Student: How does a nanobody grip a site that mixes aromatic rings, acidic side chains and exposed backbone? The target is an Activator of Hsp90 ATPase homologue 1/2-like C-terminal domain-containing protein from Actinomycetes.

Target: MTDGTLETIDGRPALRFERTLAHSVERVWRAVSVPAELERWFPAAAEWTPATGETFEAYGATGEVIEVDAPHRLAWTFGGERYSFDLTAEGDGCRLIFIHVFGDRAIAAQTAAGWETYFARLEPHLAGGFLSEAEAHGSWDRWEELHERYAERFGVDPTPGRQFLEAQRAGQ

Starting nanobody: EVQLVESGGGLVQPGRSLTLSCAASGFTSGNAVMGWYRQAPGKQRELVAAIGFLSILYADSVKGRFTISRDNAKNSIYLQMNSLRPEDTALYYCAAALYIDQRSYWGQGTQVTVSS

Modelled complex:
């Protein structure tokens, strides 16, 4: 499934993902904001509260929480890039919008493939289960399929993503 | 933010040894697939060795002669190169592929020259 879109926000490339989840806004809020929950499905578990203006550490680098409006909006910066979750009640469920604003359109396809494989882990986590990273990217076969589709759809050169995949497979 | 700095290259005679080092900053090396690549003049860059969490891969041309290792306390990887041959002459690059951001990062390279 290739439902991410490539957009331009403030002159920079941005990826947008949308999910309709059969869980309340309050339940989804915990999944996207609480470090112990993020560890189960998200690529990084920021060591944060979170609170607006808070700096935090993840994987040897520093980020900043720029907006918190619980249980609806969380935005932060990390590595000079911007991320946000927006949650809206939709019946008994939740509509989630994730936006990642980054600097280099050339890596858009591999970035989208990565996010899609991570978002595949969200619903299993919300349901009380666990999908591993390896299962989510299909021992890299699913990741490769997603990357090639995104590269074609976005009109970007697939070479950077193929090189990244080669490295990941070499380290298996 | 992410930096990889290679050292340890030089001129050596065939049959001798060198150790390359790569210091990483801006990420934790244990969270990345890291490796060594090389590029000889007029040739394509090729993988020499890669190290993941518990896995190691070597190019066939270096198996038994080269050893990659990782020291997470120093946020570094190393390449021990034994029984060096003239065909090992190349610019050697440290690389890291970070799953967290889906990107590859490269150092500037260190030259290894093997000749009489």
């Amino acid at each position: 499934m290739t439902d991410g879109t490539l957009e331009t926000i403030d002159g920079r490339p941005a990826l947008r993902f949308e999910r309709t989840l059969a869980h309340s806004v309050e339940r989804v809020w915990r999944a996207v904001s609480v470090p112990a929950e993020l560890e189960r499905w998200f690529p990084a578990a920021a060591e944060w509260t979170p609170a607006t203006g808070e700096t935090f550490e993840a994987y040897g680098a520093t980020g900043e929480v720029i907006e918190v409006d619980a249980p609806h909006r969380l935005a932060w910066t990390f590595g000079g890039e911007r991320y946000s979750f927006d949650l809206t009640a939709e019946g008994d469920g939740c509509r989630l919008i994730f936006i990642h604003v980054f600097g280099d359109r050339a890596i858009a396809a591999q970035t989208a493939a990565g996010w899609e494989t991570y978002f595949a882990r969200l619903e299993p986590h919300l349901a009380g289960g666990f999908l591993s990273e390896a299962e989510a990217h299909g021992s890299w076969d699913r990741w490769e399929e997603l990357h090639e589709r995104y590269a074609e759809r976005f009109g970007v050169d697939p070479t950077p993503g193929r090189q990244f995949l080669e490295a990941q497979r070499a380290g298996q | 933010e992410v930096q990889l700095v290679e050292s340890g290259g030089g001129l050596v005679q065939p049959g001798r040894s060198l150790t390359l080092s790569c210091a990483a900053s801006g990420f934790t090396s244990g969270n990345a697939v890291m490796g060594w690549y090389r590029q000889a003049p007029g040739k394509q860059r090729e993988l020499v060795a890669a190290i993941g969490f518990l896995s190691i891969l070597y190019a066939d041309s270096v198996k038994g002669r080269f050893t990659i290792s990782r020291d997470n306390a120093k946020n570094s990887i190393y390449l021990q190169m034994n029984s060096l041959r003239p065909e090992d002459t190349a610019l050697y690059y440290c690389a890291a592929a970070l799953y967290i951001d889906q990107r590859s990062y490269w150092g500037q390279g260190t030259q290894v020259t093997v000749s009489s």

Tutor: It has to cover greasy surface while giving buried polar groups partners. Structures and binding effects here are all computed, not measured. Numbering is sequential along each chain, not an antibody scheme, and each round is compared with the best design so far, the template.

Student: In the binder's CDR2, L57 rests on target A170. Is L57T predicted to bind more strongly or more weakly?

Tutor: More strongly, so it becomes the template. T57 still touches A170 and hydrogen-bonds to its backbone. Threonine may fit here better than leucine's forked tip, though the bond need not be the cause.

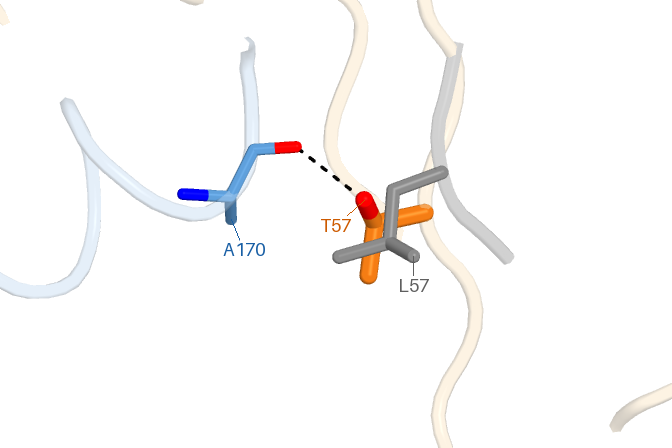
L57T beside target A170, with the old side chain gray, the new one orange and target residues blue. Only one of the repeated predictions is pictured each time, with dashes for its possible hydrogen bonds; a bond that most other predictions lack is treated as absent in the text.

Student: V33 in CDR1 touches target Q168 and G171, and I100 in CDR3 touches target P43 and Y59. Does V33T+I100V hold on more tightly?

Tutor: Seemingly not; its predicted grip loosens. T33 only grazes target A167, Q168 and G171, while V100 keeps just Y59. Lost packing at either position could be responsible.

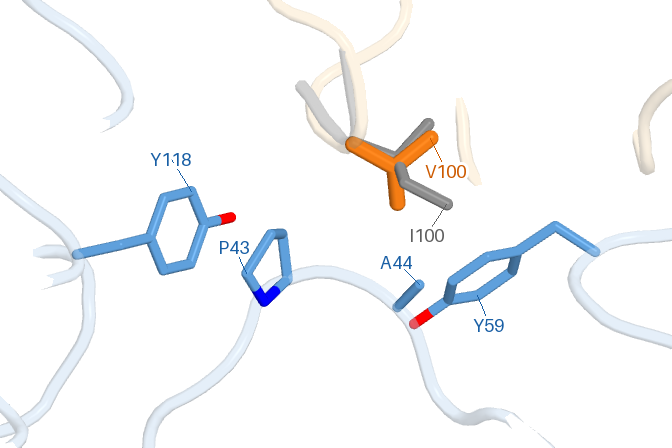
I100V near target P43, A44 and Y59.

Student: In CDR3, Q102 lies against target T111, G114 and F164 and hydrogen-bonds to W143 and, through its backbone, Q110. Binder R103 forms a salt bridge with target E81 and leans on I107. Verdict on Q102Y+R103K?

Tutor: Predicted to be highly detrimental. No reliable binding arrangement emerges, and this pair alone cannot apportion blame.

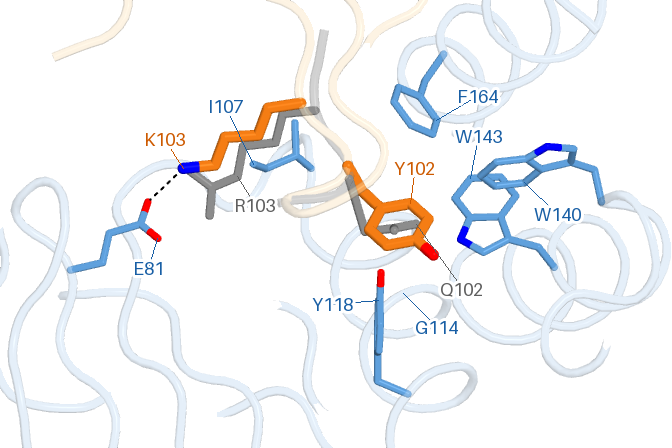
Q102Y+R103K amid target E81, I107, W143 and F164.

Student: Is binding worse or better with R103K alone, changing only the partner of target E81 and I107?

Tutor: Far worse in the prediction, with no dependable placement. Lysine keeps the charge, so arginine's reach and flat, hydrogen-bonding guanidinium group probably matter. This mutation could account for the previous loss by itself.

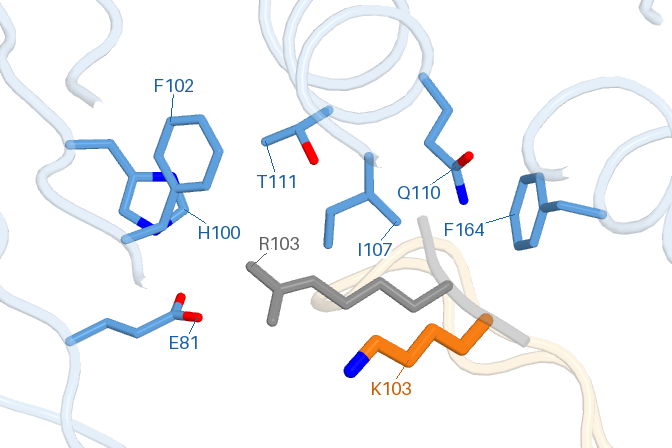
R103K near target E81, F102 and I107.

Student: Binder Y99 sits against target Y118, E133, H137 and W140. Is Y99W expected to be affinity-enhancing, affinity-reducing or neutral?

Tutor: Affinity-reducing. W99 touches and hydrogen-bonds to E133 but loses the other neighbours. The larger ring may not settle beside Y118 and W140.

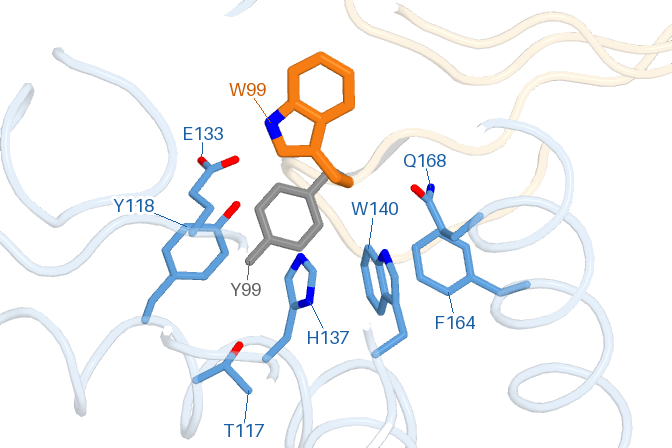
Y99W among target Y118, E133, H137 and W140.

Student: Binder A97 touches target F164, and its backbone hydrogen-bonds to Q168. I100 meets target P43 and Y59. A97G+I100R: keep or toss?

Tutor: Toss; predicted binding worsens. The nanobody sits differently, with R100 forming salt bridges to target E39 and E47 and G97 just brushing Y59. Those ion pairs apparently cannot replace the earlier fit, though neither mutation is isolated.

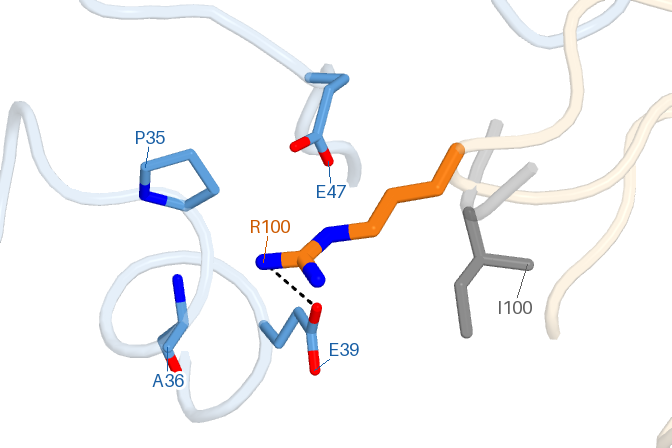
I100R near target E39 and E47, with the old binder laid onto the new pose.

Student: Binder A50 in CDR2 touches target A170. Is A50G a stronger or weaker binder?

Tutor: Weaker, as modelled. G50 makes no lasting target contact, suggesting that even a methyl group supplies useful packing here.

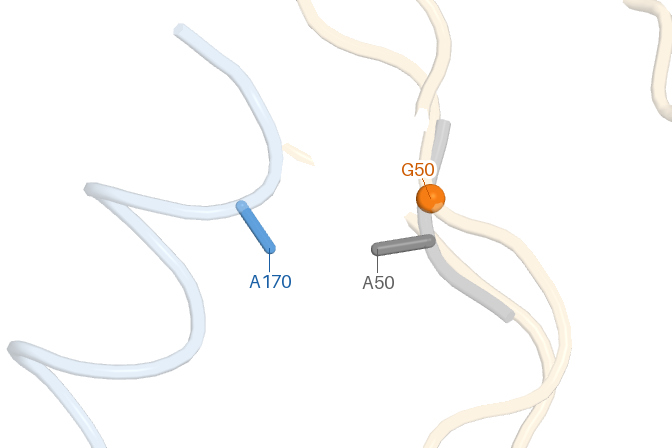
A50G beside target A170.

Student: R103L puts leucine where arginine meets target E81 and I107. Does it hold on more tightly?

Tutor: Seemingly not; its predicted grip loosens greatly, and its placement is uncertain. Leucine is greasy enough for I107 but cannot pair with E81, a likely reason.

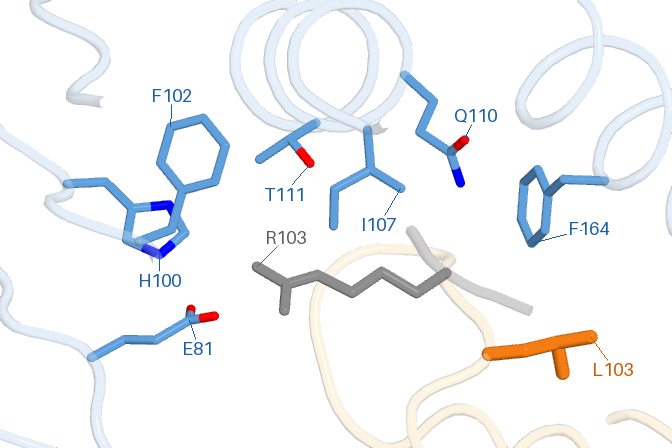
R103L near target E81, F102 and I107.

Student: Binder A97 contacts target F164 and Q168, while Q102 contacts target Q110, T111, G114, W143 and F164. Verdict on A97Y+Q102L?

Tutor: Strongly detrimental by prediction, with no trustworthy contacts to read. Tyrosine might crowd F164, and leucine cannot make glutamine's side-chain hydrogen bond, but both explanations are conjecture.

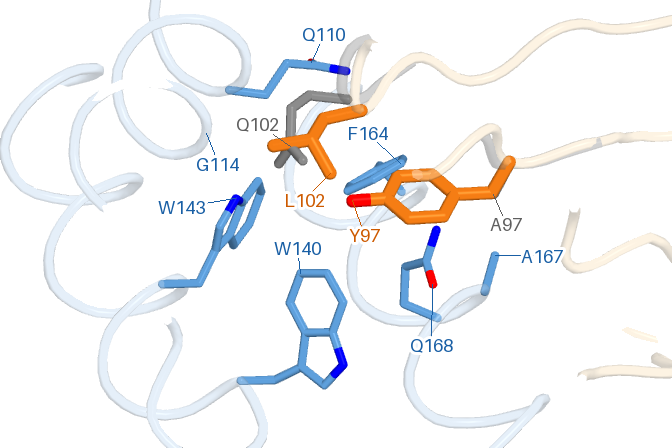
A97Y+Q102L laid onto the earlier design's pose, near target W143, F164 and Q168.

Student: Binder T57 bonds to the backbone of target A170, and R103 pairs with target E81. Is binding worse or better with T57N+R103K?

Tutor: Predicted binding is far worse, without a credible complex. R103K does that alone, so we learn little about asparagine.

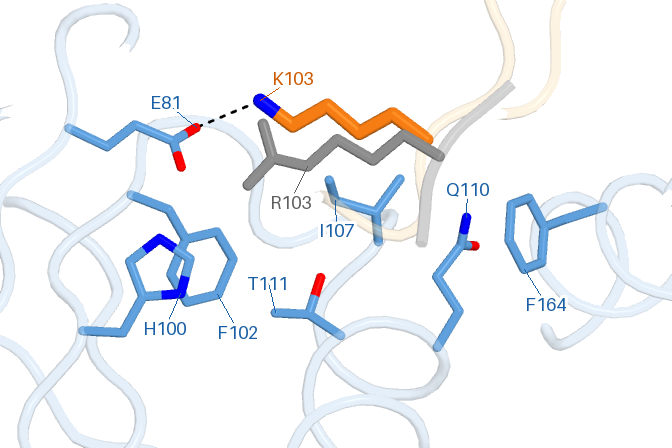
R103K with target E81, I107 and Q110.

Student: Y99A+R103K removes the ring beside target Y118, E133, H137 and W140, and changes E81's partner. How is its affinity classified?

Tutor: As sharply reduced, computationally. The nanobody finds no convincing position, and R103K probably masks whatever alanine does.

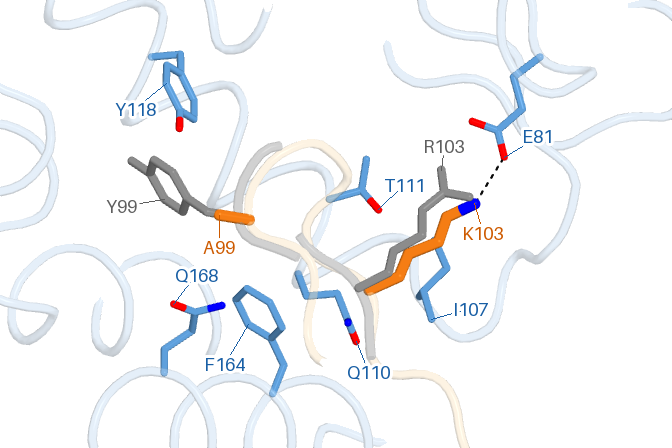
Y99A+R103K near target E81, I107 and Y118.

Student: Y99L+I100L replaces that same ring and the isoleucine on target P43 and Y59. Keep or toss?

Tutor: Toss; modelled binding worsens greatly. L100 spreads over target P43, A44, Y59 and F78, but L99 retains only W140. Losing the other contacts and a polar group at 99 may outweigh that packing, though the effects are not separated.

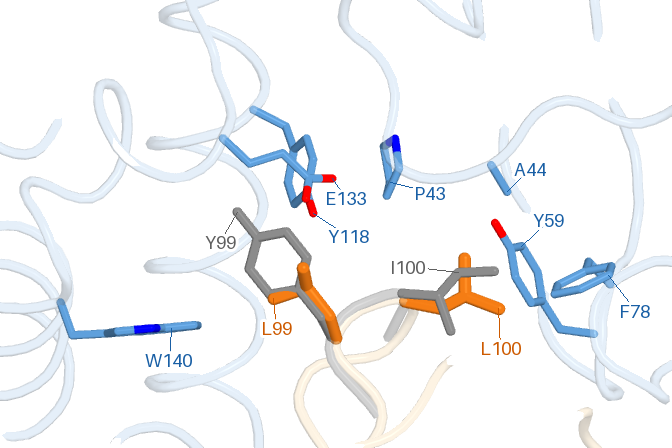
Y99L+I100L among target P43, A44, Y59, F78 and W140.

Student: T57M+Q102S changes the binder's hydrogen-bond partners for target A170 and W143. Stronger or weaker?

Tutor: Much weaker in the prediction, with no well-defined arrangement. Serine may be too short to fill the space by target G114 and F164, but this round does not isolate it.

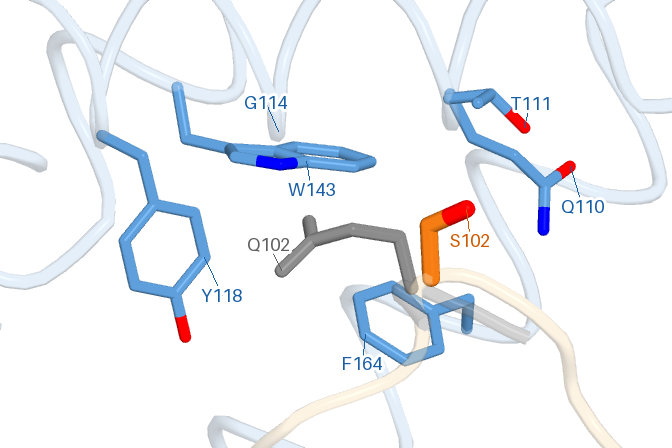
Q102S laid onto the earlier design's pose, near target G114, W143 and F164.

Student: Binder S29 in CDR1 has no stable target contact, while Q102 sits among target T111, G114, W143 and F164. Does S29I+Q102W hold on more tightly?

Tutor: Seemingly yes, by prediction, and both mutations join the template. W102 keeps the backbone bond to target Q110 and nestles against P43, T111, G114, W115, Y118 and F164, although binder I100 loses P43. I29 still has no stable contact. Filling an aromatic pocket is the likelier explanation, but a contribution from I29 cannot be excluded.

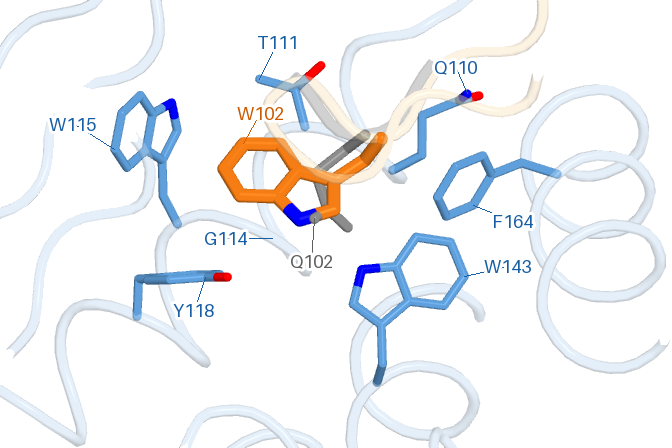
Q102W among target T111, G114, W115, Y118 and F164.

Student: On this template, binder R103 still meets target E81 and I107. Verdict on R103M?

Tutor: Highly detrimental to computed binding, leaving no reliable placement. Methionine is long but uncharged, so the pairing with E81 seems necessary even with W102 present.

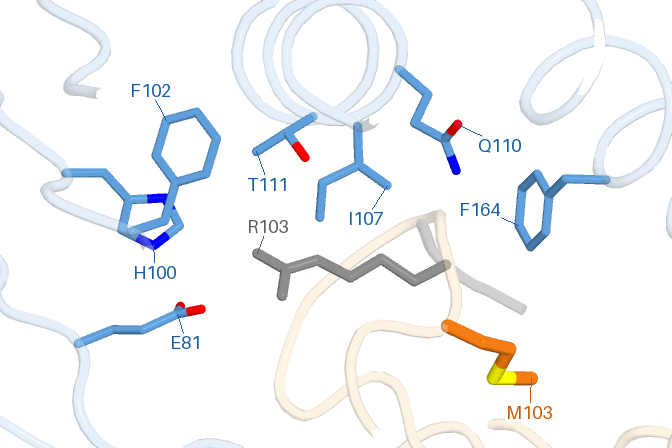
R103M near target E81, F102 and I107.

Student: Binder T57 hydrogen-bonds to the backbone of target A170. Is binding worse or better with T57M alone?

Tutor: Neither; predicted binding is about unchanged, and T57 stays. M57 lies against A170, so packing can apparently substitute for the bond. That also casts suspicion on Q102S in the earlier pair, albeit on another template.

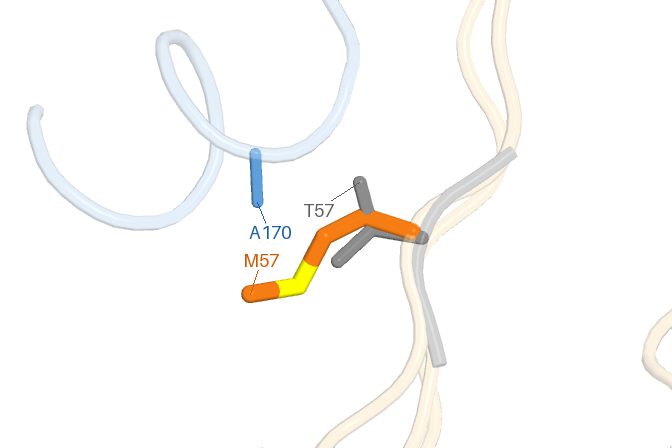
T57M beside target A170.

Student: Binder Y99 now touches target E133, H137 and W140, hydrogen-bonding to H137, and I100 touches only target Y59. Is Y99E+I100L affinity-enhancing, affinity-reducing or neutral?

Tutor: Affinity-enhancing, as predicted, and both are carried forward. E99 hydrogen-bonds to target Y118 and touches W140. L100 covers target P43, A44 and Y59, while binder V33 loses target A167. Since Y99L+I100L fares badly on an earlier template, a polar partner for Y118 may matter, but neither mutation earns sole credit.

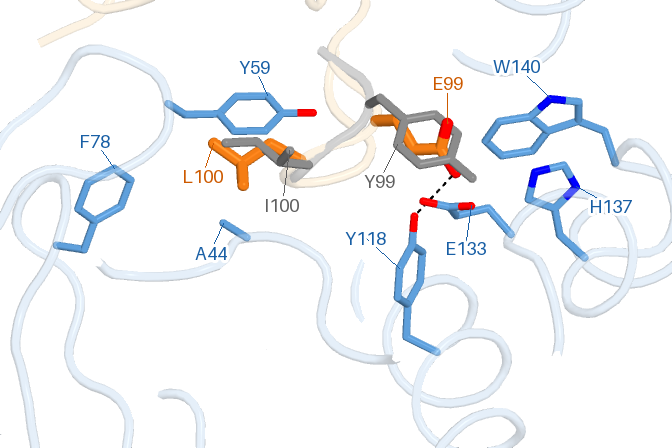
Y99E+I100L among target A44, Y59, Y118 and W140.

Student: Which design ranks best overall?

Tutor: The one carrying S29I+L57T+Y99E+I100L+Q102W. It is predicted to bind far better than the start, with a confidently modelled interface.

Its sequence: EVQLVESGGGLVQPGRSLTLSCAASGFTIGNAVMGWYRQAPGKQRELVAAIGFLSITYADSVKGRFTISRDNAKNSIYLQMNSLRPEDTALYYCAAALELDWRSYWGQGTQVTVSS

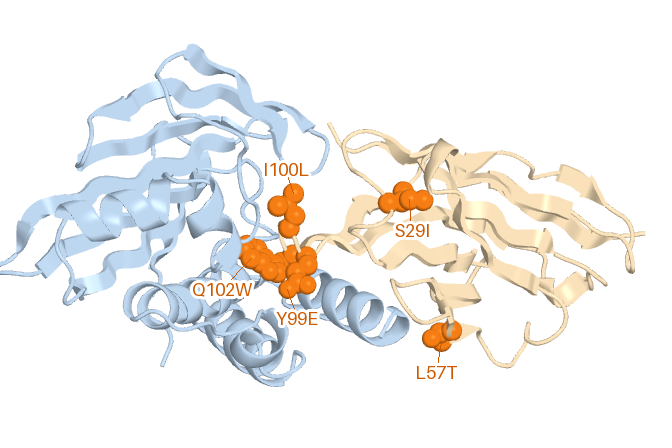
The whole final complex, with the target pale blue, the binder pale orange and side chains that differ from the start as orange spheres.

Student: So what does this target want from a binder?

Tutor: The predictions favor an interface carried by CDR3. The clearest preference is arginine at 103, facing target E81 and I107. The best design also has tryptophan at 102 in the pocket lined by target W115, Y118, W140, W143 and F164, glutamate at 99 bonding to target Y118, and leucine at 100 over target P43, A44 and Y59. Those three choices rest on paired mutations.

Around that core, the predictions favor alanine at 50 and threonine or methionine at 57, all beside target A170. Binder V33 and A97 supply compact packing. Binder N31 touches target Y59, and S55 bonds to the backbone of target G171 and Q172, but neither is varied.

Above all, avoid replacing R103, even with lysine. Tryptophan at 99 and glycine at 50 also reduce predicted binding, and paired mutations caution against shrinking 102, putting leucine at 99 or arginine at 100, or changing V33 and A97.